The target is a bacterial Dabb family protein.

Target sequence: MIKHIVFFKLSEDGMNQKDEIVNKLNNLKNEIDFIVDLEVGLNFAQEDRACDISLIVILNSKEDLEAYAVHDKHIPVVQFIKQYATESKVVDYEVK

Starting nanobody, numbered sequentially along the chain: EVQLVESGGGLVQAGGSLRLSCVASGISLDGQLLAWYRQPPGNERDWVATILNRATKYADSVKGRFTVSRDNAKNTLYLQMNSLEPEDTATYYCWDIDDNIWGQGTLVTVSS

Predicted starting complex, target first:
């Protein structure tokens, strides 16, 4: 199994849109049938190193990760987030 | 400086074909999540196609007519457009999603 983990930092305008970003990310589980599980979190801690939103996507394989990346339901969500995210970081790893 | 530059647009009759190119400089396209978008006159940008490695996905309106591909040796993303229709008239943009870089666009006009 694969974990795809993304952390986003948002602009000031992006913080005003955080609930819509969370809703769009959460809806991916309903729109992409091969997603095993999906979790979105809003950061509550105030630290210089903190990000604003976390996304965790669980997939069966690396092939499903690539299919997720190019999926027609995923791309509009990425386009929306790119208007508001100042930074994103990703870790992809296999679960043993 | 990192740039994406589209080319290959022009005027074509309905039923015709064009191949668009998007040449990257300052970055490698290898392993990047890449997309084609288009903006019809007076409208929003619409998604056309996405590619990551060998995985591809197409908008329903272009499926079977358009093919996205890339040549890593030439650092170029392609869009082969066949059986063009007047509704395909738009400015076409390439987007490197991972680095969030857009090209300037190339105009495609399909006459009836």
């Amino acid at each position: 199994m694969i974990k795809h983990i993304v952390f986003f930092k948002l602009s000031e305008d992006g913080m005003n849109q955080k609930d819509e970003i969370v809703n769009k990310l959460n809806n991916l589980k309903n729109e992409i049938d091969f997603i095993v599980d999906l979790e979105v979190g809003l950061n509550f801690a105030q630290e210089d190193r903190a990000c604003d939103i976390s996304l965790i996507v669980i997939l069966n394989s690396k092939e499903d990760l690539e299919a997720y990346a190019v999926h027609d339901k995923h791309i509009p969500v990425v386009q929306f987030i790119k208007q508001y995210a100042t930074e994103s970081k990703v870790v992809d790893y296999e679960v043993k | 400086e990192v740039q994406l530059v589209e080319s290959g647009g022009g005027l074509v009759q309905a039923g015709g074909s064009l191949r668009l190119s998007c040449v990257a400089s300052g970055i490698s396209l290898d392993g990047q999540l890449l997309a084609w978008y288009r903006q019809p006159p007076g409208n929003e940008r619409d998604w056309v196609a996405t590619i990551l490695n060998r995985a591809t996905k197409y908008a329903d309106s272009v499926k079977g007519r358009f093919t996205v591909s890339r040549d890593n040796a030439k650092n170029t993303l392609y869009l082969q457009m066949n059986s063009l229709e007047p509704e395909d008239t738009a400015t076409y943009y390439c987007w490197d999603i991972d680095d969030n870089i857009w090209g300037q666009g190339t105009l495609v006009t399909v006459s009836s």

All structures and binding effects described here were predicted by computation, and none was measured in a lab.

Round 1 made Leu33Phe and Asn100Asp in the nanobody, and predicted binding moved downward relative to the starting design, which remained the reference. Leu33 in CDR1 had rested against target Ala69, and Asn100 in CDR3 against target Lys82. The variant could not be placed reliably on the target. Phenylalanine may have been too bulky, but its effect could not be separated from that of the new acid.

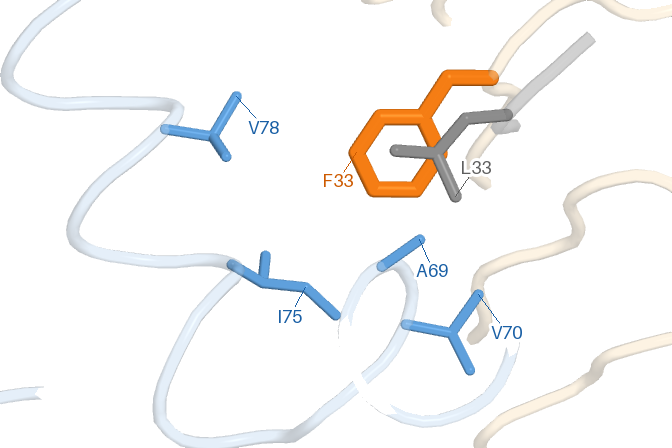
Leu33Phe, with the old side chain in gray, the new one in orange, and target Ala69, Val70, Ile75 and Val78 in blue. Only one of the repeated predictions is pictured each time, with dashes for its possible hydrogen bonds; the text follows the consensus of the predictions, so the two can differ.

Round 2 paired Ile51Val with Ile97Ser, which was predicted to bind far worse than the reference. Ile51 in CDR2 had only grazed target Val70, while Ile97 in CDR3 had hydrogen-bonded through its backbone to target Lys82. Serine can offer the same backbone bond, so lost hydrophobic bulk was a plausible cause, though there was no dependable structure to check.

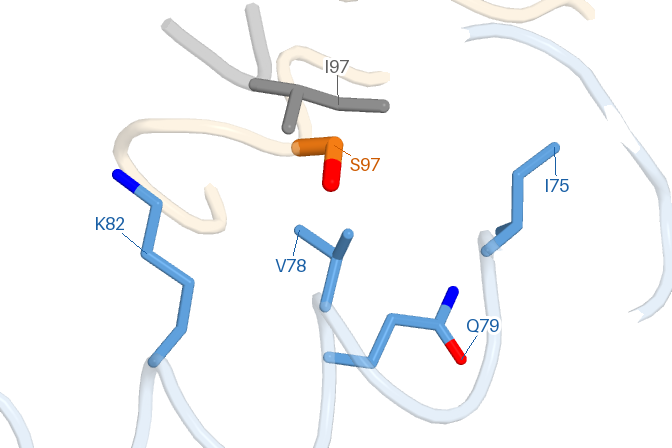
Ile97Ser, with target Ile75, Val78, Gln79 and Lys82.

For Thr56Phe and Lys57Leu in round 3, computed binding was lower. In CDR2, Thr56 had brushed target Val70, and Lys57 had lain against target Val70 and Asp72. Removing a positive charge beside that aspartate may have hurt, but the variant's placement was too uncertain to tell.

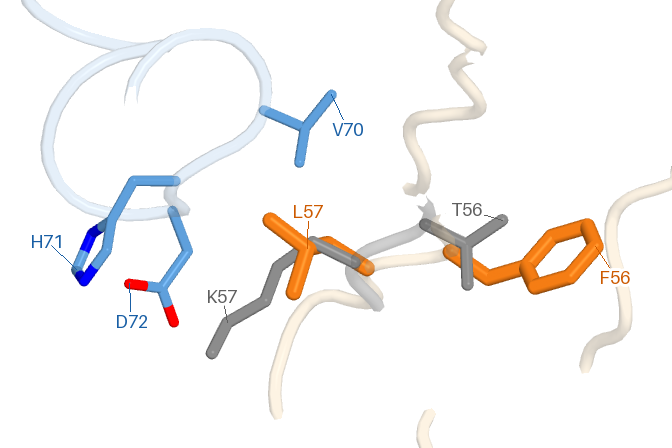
Thr56Phe and Lys57Leu, with target Val70, His71 and Asp72.

Round 4 introduced Ala55Tyr and Trp95Thr, and the result was a decline in predicted binding. Ala55 in CDR2 had touched target Glu66 and Val70, while Trp95 in CDR3 had spanned target Val78, Gln79 and Lys82. No trustworthy complex emerged. Threonine could hardly cover the same stretch of helix as an indole ring, although crowding by the tyrosine was also possible.

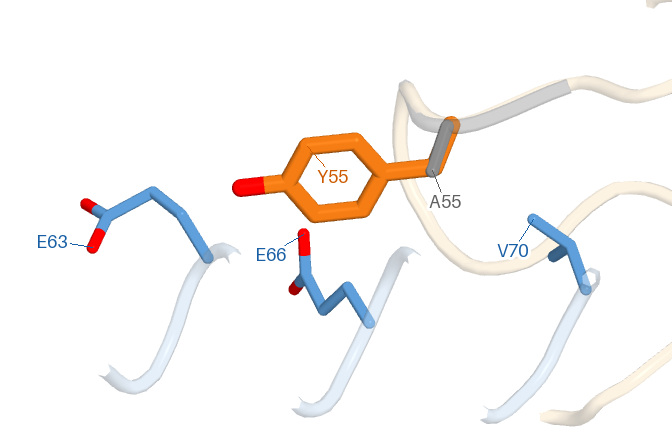
Ala55Tyr laid onto the reference's pose, with target Glu63, Glu66 and Val70.

Per the model, binding after Thr50His and Ile51Val in round 5 moved downward. Thr50 in CDR2 had sat against target Val70 and Ile75, with Ile51 at the margin. A larger polar ring seemed a poor match for those aliphatic side chains, but the new contacts were unresolved and neither mutation was tested alone.

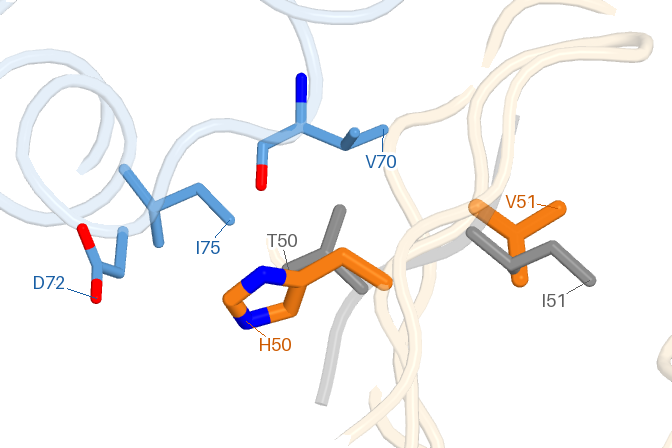
Thr50His and Ile51Val, with target Val70, Asp72 and Ile75.

Versus the reference, Thr56Leu with Asp98Asn in round 6 was predicted to bind worse. Thr56 had made only glancing contact with target Val70, as had Asp98 in CDR3 with target Lys82. Such marginal contacts did not explain the loss, and the variant had no reliable binding geometry.

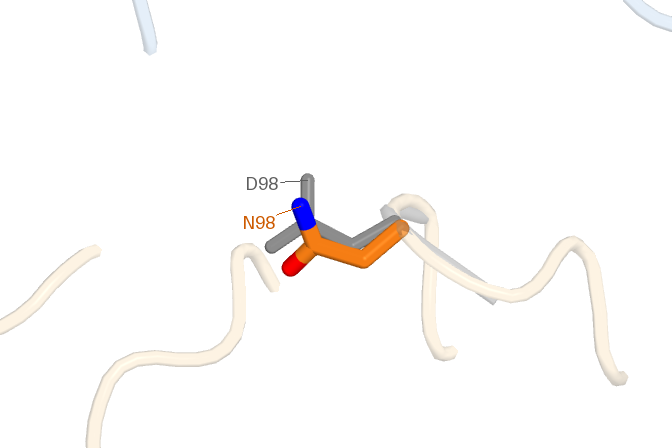
Asp98Asn laid onto the reference's pose, with no target residue near enough to draw.

For Thr50Ala alone in round 7, predicted binding was far higher, and this variant became the reference. Alanine kept threonine's contacts with target Val70 and Ile75 while shedding a hydroxyl and a methyl group. The likely reading was that this hydrophobic spot suited a small nonpolar residue, which could fit closely without burying a polar group. That also agreed with the earlier result for histidine.

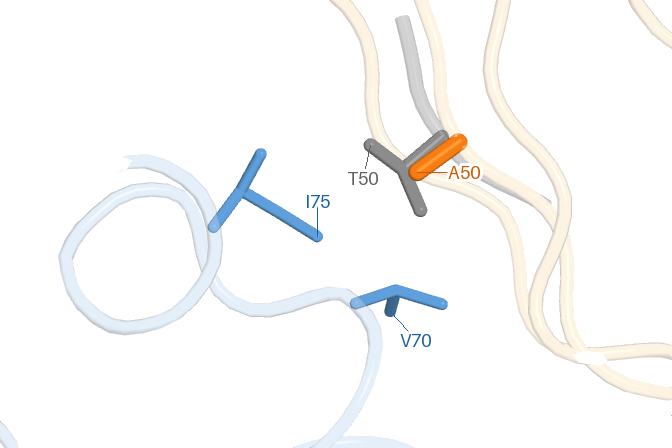
Thr50Ala, with target Val70 and Ile75.

Round 8 added Lys57Glu and Ile97Arg, which brought a steep decline in modelled binding. Glu57 still touched target Val70, but put a negative charge near target Asp72, where lysine had offered a positive one. Arg97 kept the target Val78 contact and the backbone bond to Lys82 that isoleucine made in this reference. Repulsion was a reasonable suspect, as was placing a charged arginine against valine.

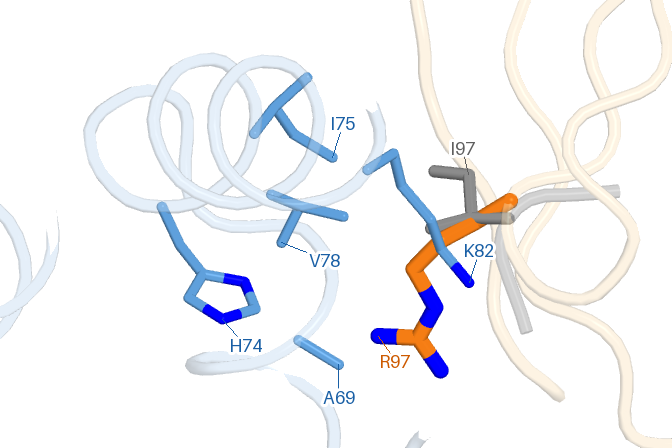
Ile97Arg, with target Ala69, His74, Ile75, Val78 and Lys82.

After Ala55Val and Lys57Ser in round 9, predicted binding moved upward, and both mutations were carried forward. Val55 stayed against target Glu66 but lost alanine's contact with Val70. Ser57 gave up target Asp72, remained against Val70 and gained a hydrogen bond to that valine's backbone. Elsewhere, binder Asn53 stopped leaning on target Glu66, and binder Asp60 came near the like-charged target Asp72. The new bond may have outweighed those costs, though neither mutation could be credited alone.

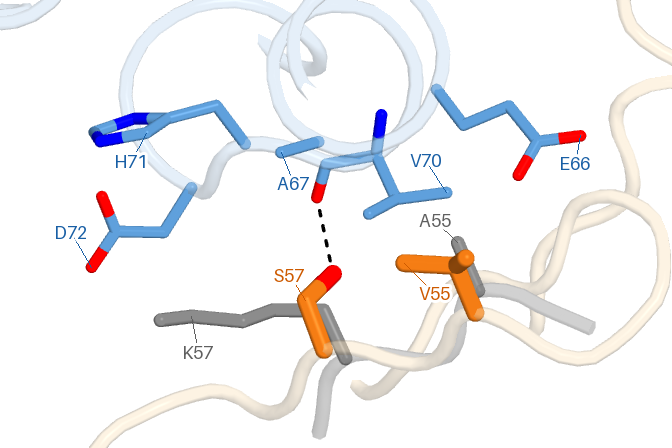
Ala55Val and Lys57Ser, with target Glu66, Ala67, Val70, His71 and Asp72.

Round 10 tried Ile97Arg with Asp98Ser, which bound far worse than the reference in the model. Arg97 retained the backbone bond to target Lys82 and reached Val78, while position 98 still only skimmed Lys82. Binder Val55 gained contact with target Val70, and Trp102 with Gln79, but binder Tyr37 lost target Ile75, and Trp95 lost Lys82. Arginine had now appeared in two large losses, which suggested a poor fit without proving it.

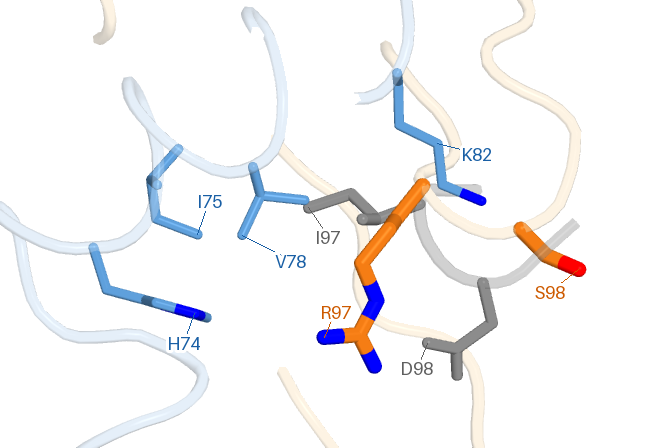
Ile97Arg and Asp98Ser, with target His74, Ile75, Val78 and Lys82.

For Leu52Val and Ile97Val in round 11, computed binding was higher, and the pair joined the reference. Val52 in CDR2 kept leucine's contact with target Glu66 and added Val70. Val97 held the backbone bond to target Lys82 and picked up Val78. The backbone of binder Asp98 also gained a hydrogen bond to that lysine, and binder Asn100 bonded to the lysine's backbone. Together, the shorter side chains may have let both loops settle closer.

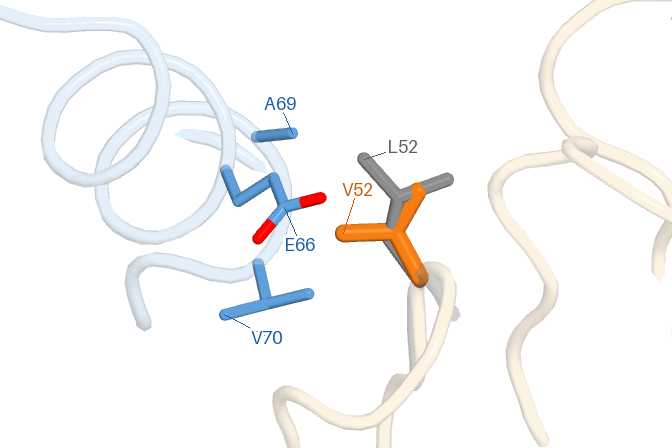
Leu52Val, with target Glu66, Ala69 and Val70.

Introducing Asn53Trp and Asp98Tyr in round 12 gave a large drop in predicted binding. Asn53 in CDR2 had hydrogen-bonded to target Glu66, whereas tryptophan merely lay against it. Tyr98 preserved the backbone bond to target Lys82, but neighbouring Val97 lost its own. The added aromatic surface apparently did not make up for the missing polar contacts.

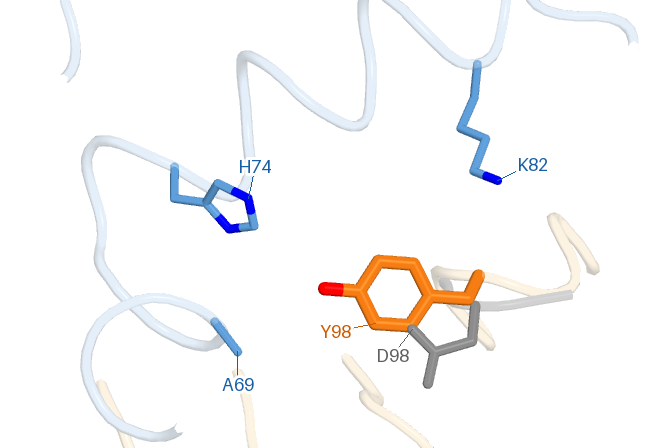
Asp98Tyr, with target Ala69, His74 and Lys82.

With Leu33Tyr in round 13, modelled binding moved sharply downward. In the reference, Leu33 nestled among target Ala69, Val70 and Ile75. Tyrosine gained a hydrogen bond to the Ala69 backbone but lost Ile75. In CDR3, Val97 parted from target Val78, and Asp98 and Asn100 lost their bonds with target Lys82. The larger ring seemed to disturb more of the interface than its new bond could repay.

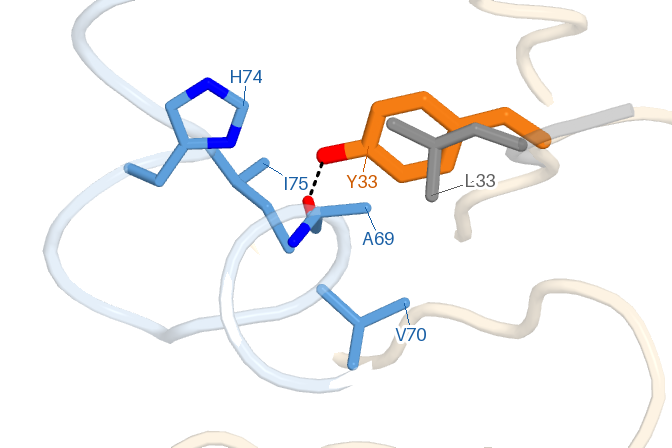
Leu33Tyr, with target Ala69, Val70, His74 and Ile75.

Versus the reference, Leu33Lys in round 14 was expected to bind far worse. Lysine still reached target Ala69 and Ile75 but not Val70, and binder Val97 again lost target Val78. Holding a charge against this nonpolar patch was probably costly. Alongside the tyrosine and phenylalanine variants, this suggested that both leucine's shape and its hydrophobicity mattered.

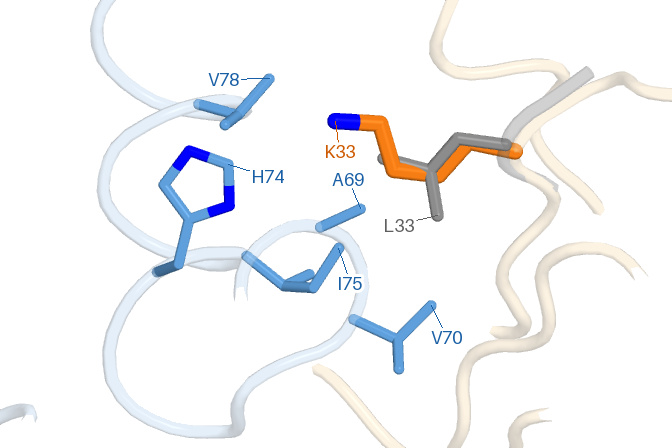
Leu33Lys, with target Ala69, Val70, His74, Ile75 and Val78.

For Asp98Glu in round 15, predicted binding was lower. Glutamate kept the charge and the backbone bond to target Lys82, but binder Val97 lost its bond to that lysine, as it had in the Tyr98 variant. Even one extra methylene may have been enough to shift the CDR3 backbone.

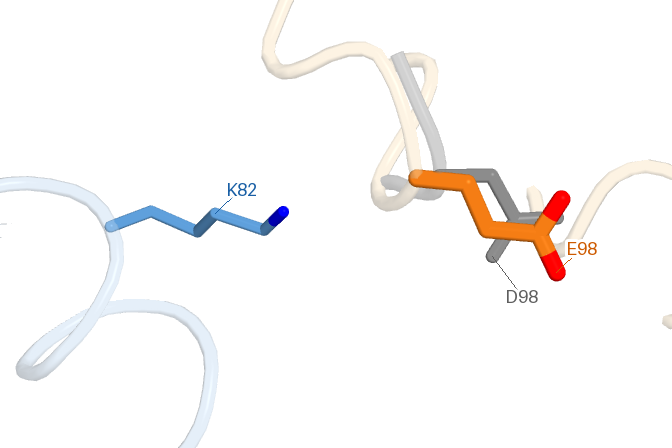
Asp98Glu, with target Lys82.

Round 16 introduced Ser57Ala and Trp95Phe, and computed binding declined heavily. Alanine lacked the hydroxyl that had bonded to the target Val70 backbone, and phenylalanine offered less surface than tryptophan had spread over target Val78, Gln79 and Lys82. Either could have been responsible, and the model found no convincing arrangement for the complex.

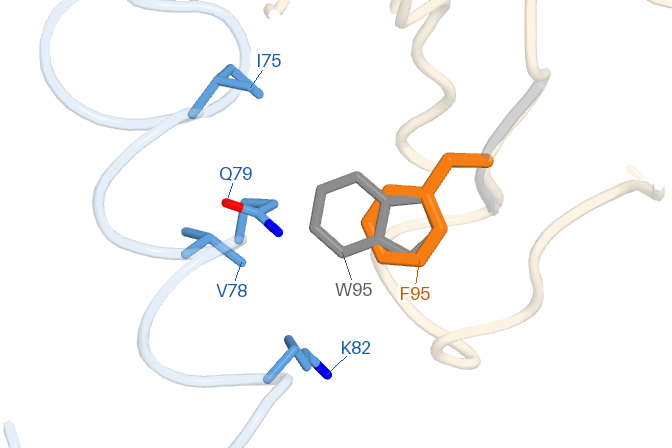
Trp95Phe laid onto the reference's pose, with target Ile75, Val78, Gln79 and Lys82.

The best design overall was the one from round 11, carrying Thr50Ala, Leu52Val, Ala55Val, Lys57Ser and Ile97Val. It was predicted to bind far better than the starting nanobody, with a confidently modelled interface.

Final sequence: EVQLVESGGGLVQAGGSLRLSCVASGISLDGQLLAWYRQPPGNERDWVAAIVNRVTSYADSVKGRFTVSRDNAKNTLYLQMNSLEPEDTATYYCWDVDDNIWGQGTLVTVSS

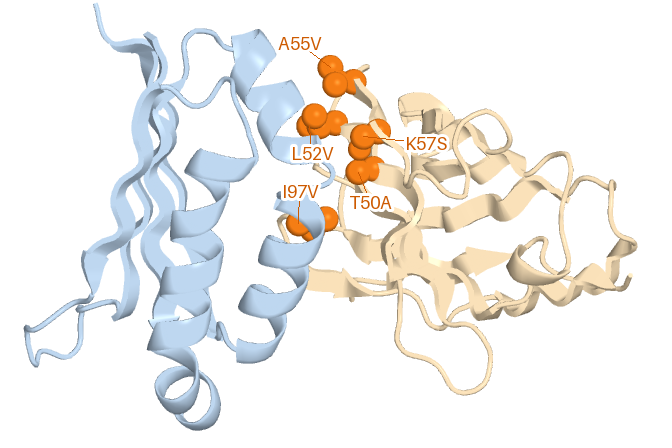
The whole final complex, with the target in pale blue, the binder in pale orange and the side chains that differ from the start as orange spheres.

The predictions favored a close, mostly nonpolar fit over the target's helical Ala69, Val70, Ile75 and Val78. On the binder, that meant leucine at 33, a small alanine at 50 and compact valines at 52 and 97, with Val55 beside target Glu66. The evidence was cleanest at 33 and 50, where single mutations isolated the effect. Binder aromatics completed the surface: Trp95 lay across target Val78, Gln79 and Lys82, while the untested framework residues Tyr37, Trp47 and Trp102 together covered target Asp72, Ile75 and Gln79.

Around that core, the predictions favored short polar residues: binder Asn53 bonding to target Glu66, Ser57 to the target Val70 backbone, and a CDR3 that held target Lys82 through Asn100 and the backbones of Val97 and Asp98. They disfavored an aromatic or lysine at binder position 33 and a longer side chain at 98. With less certainty, because these came in paired mutations, they also argued against histidine at 50, tryptophan at 53, an acid at 57 facing target Asp72, a smaller residue at 95, and serine or arginine at 97.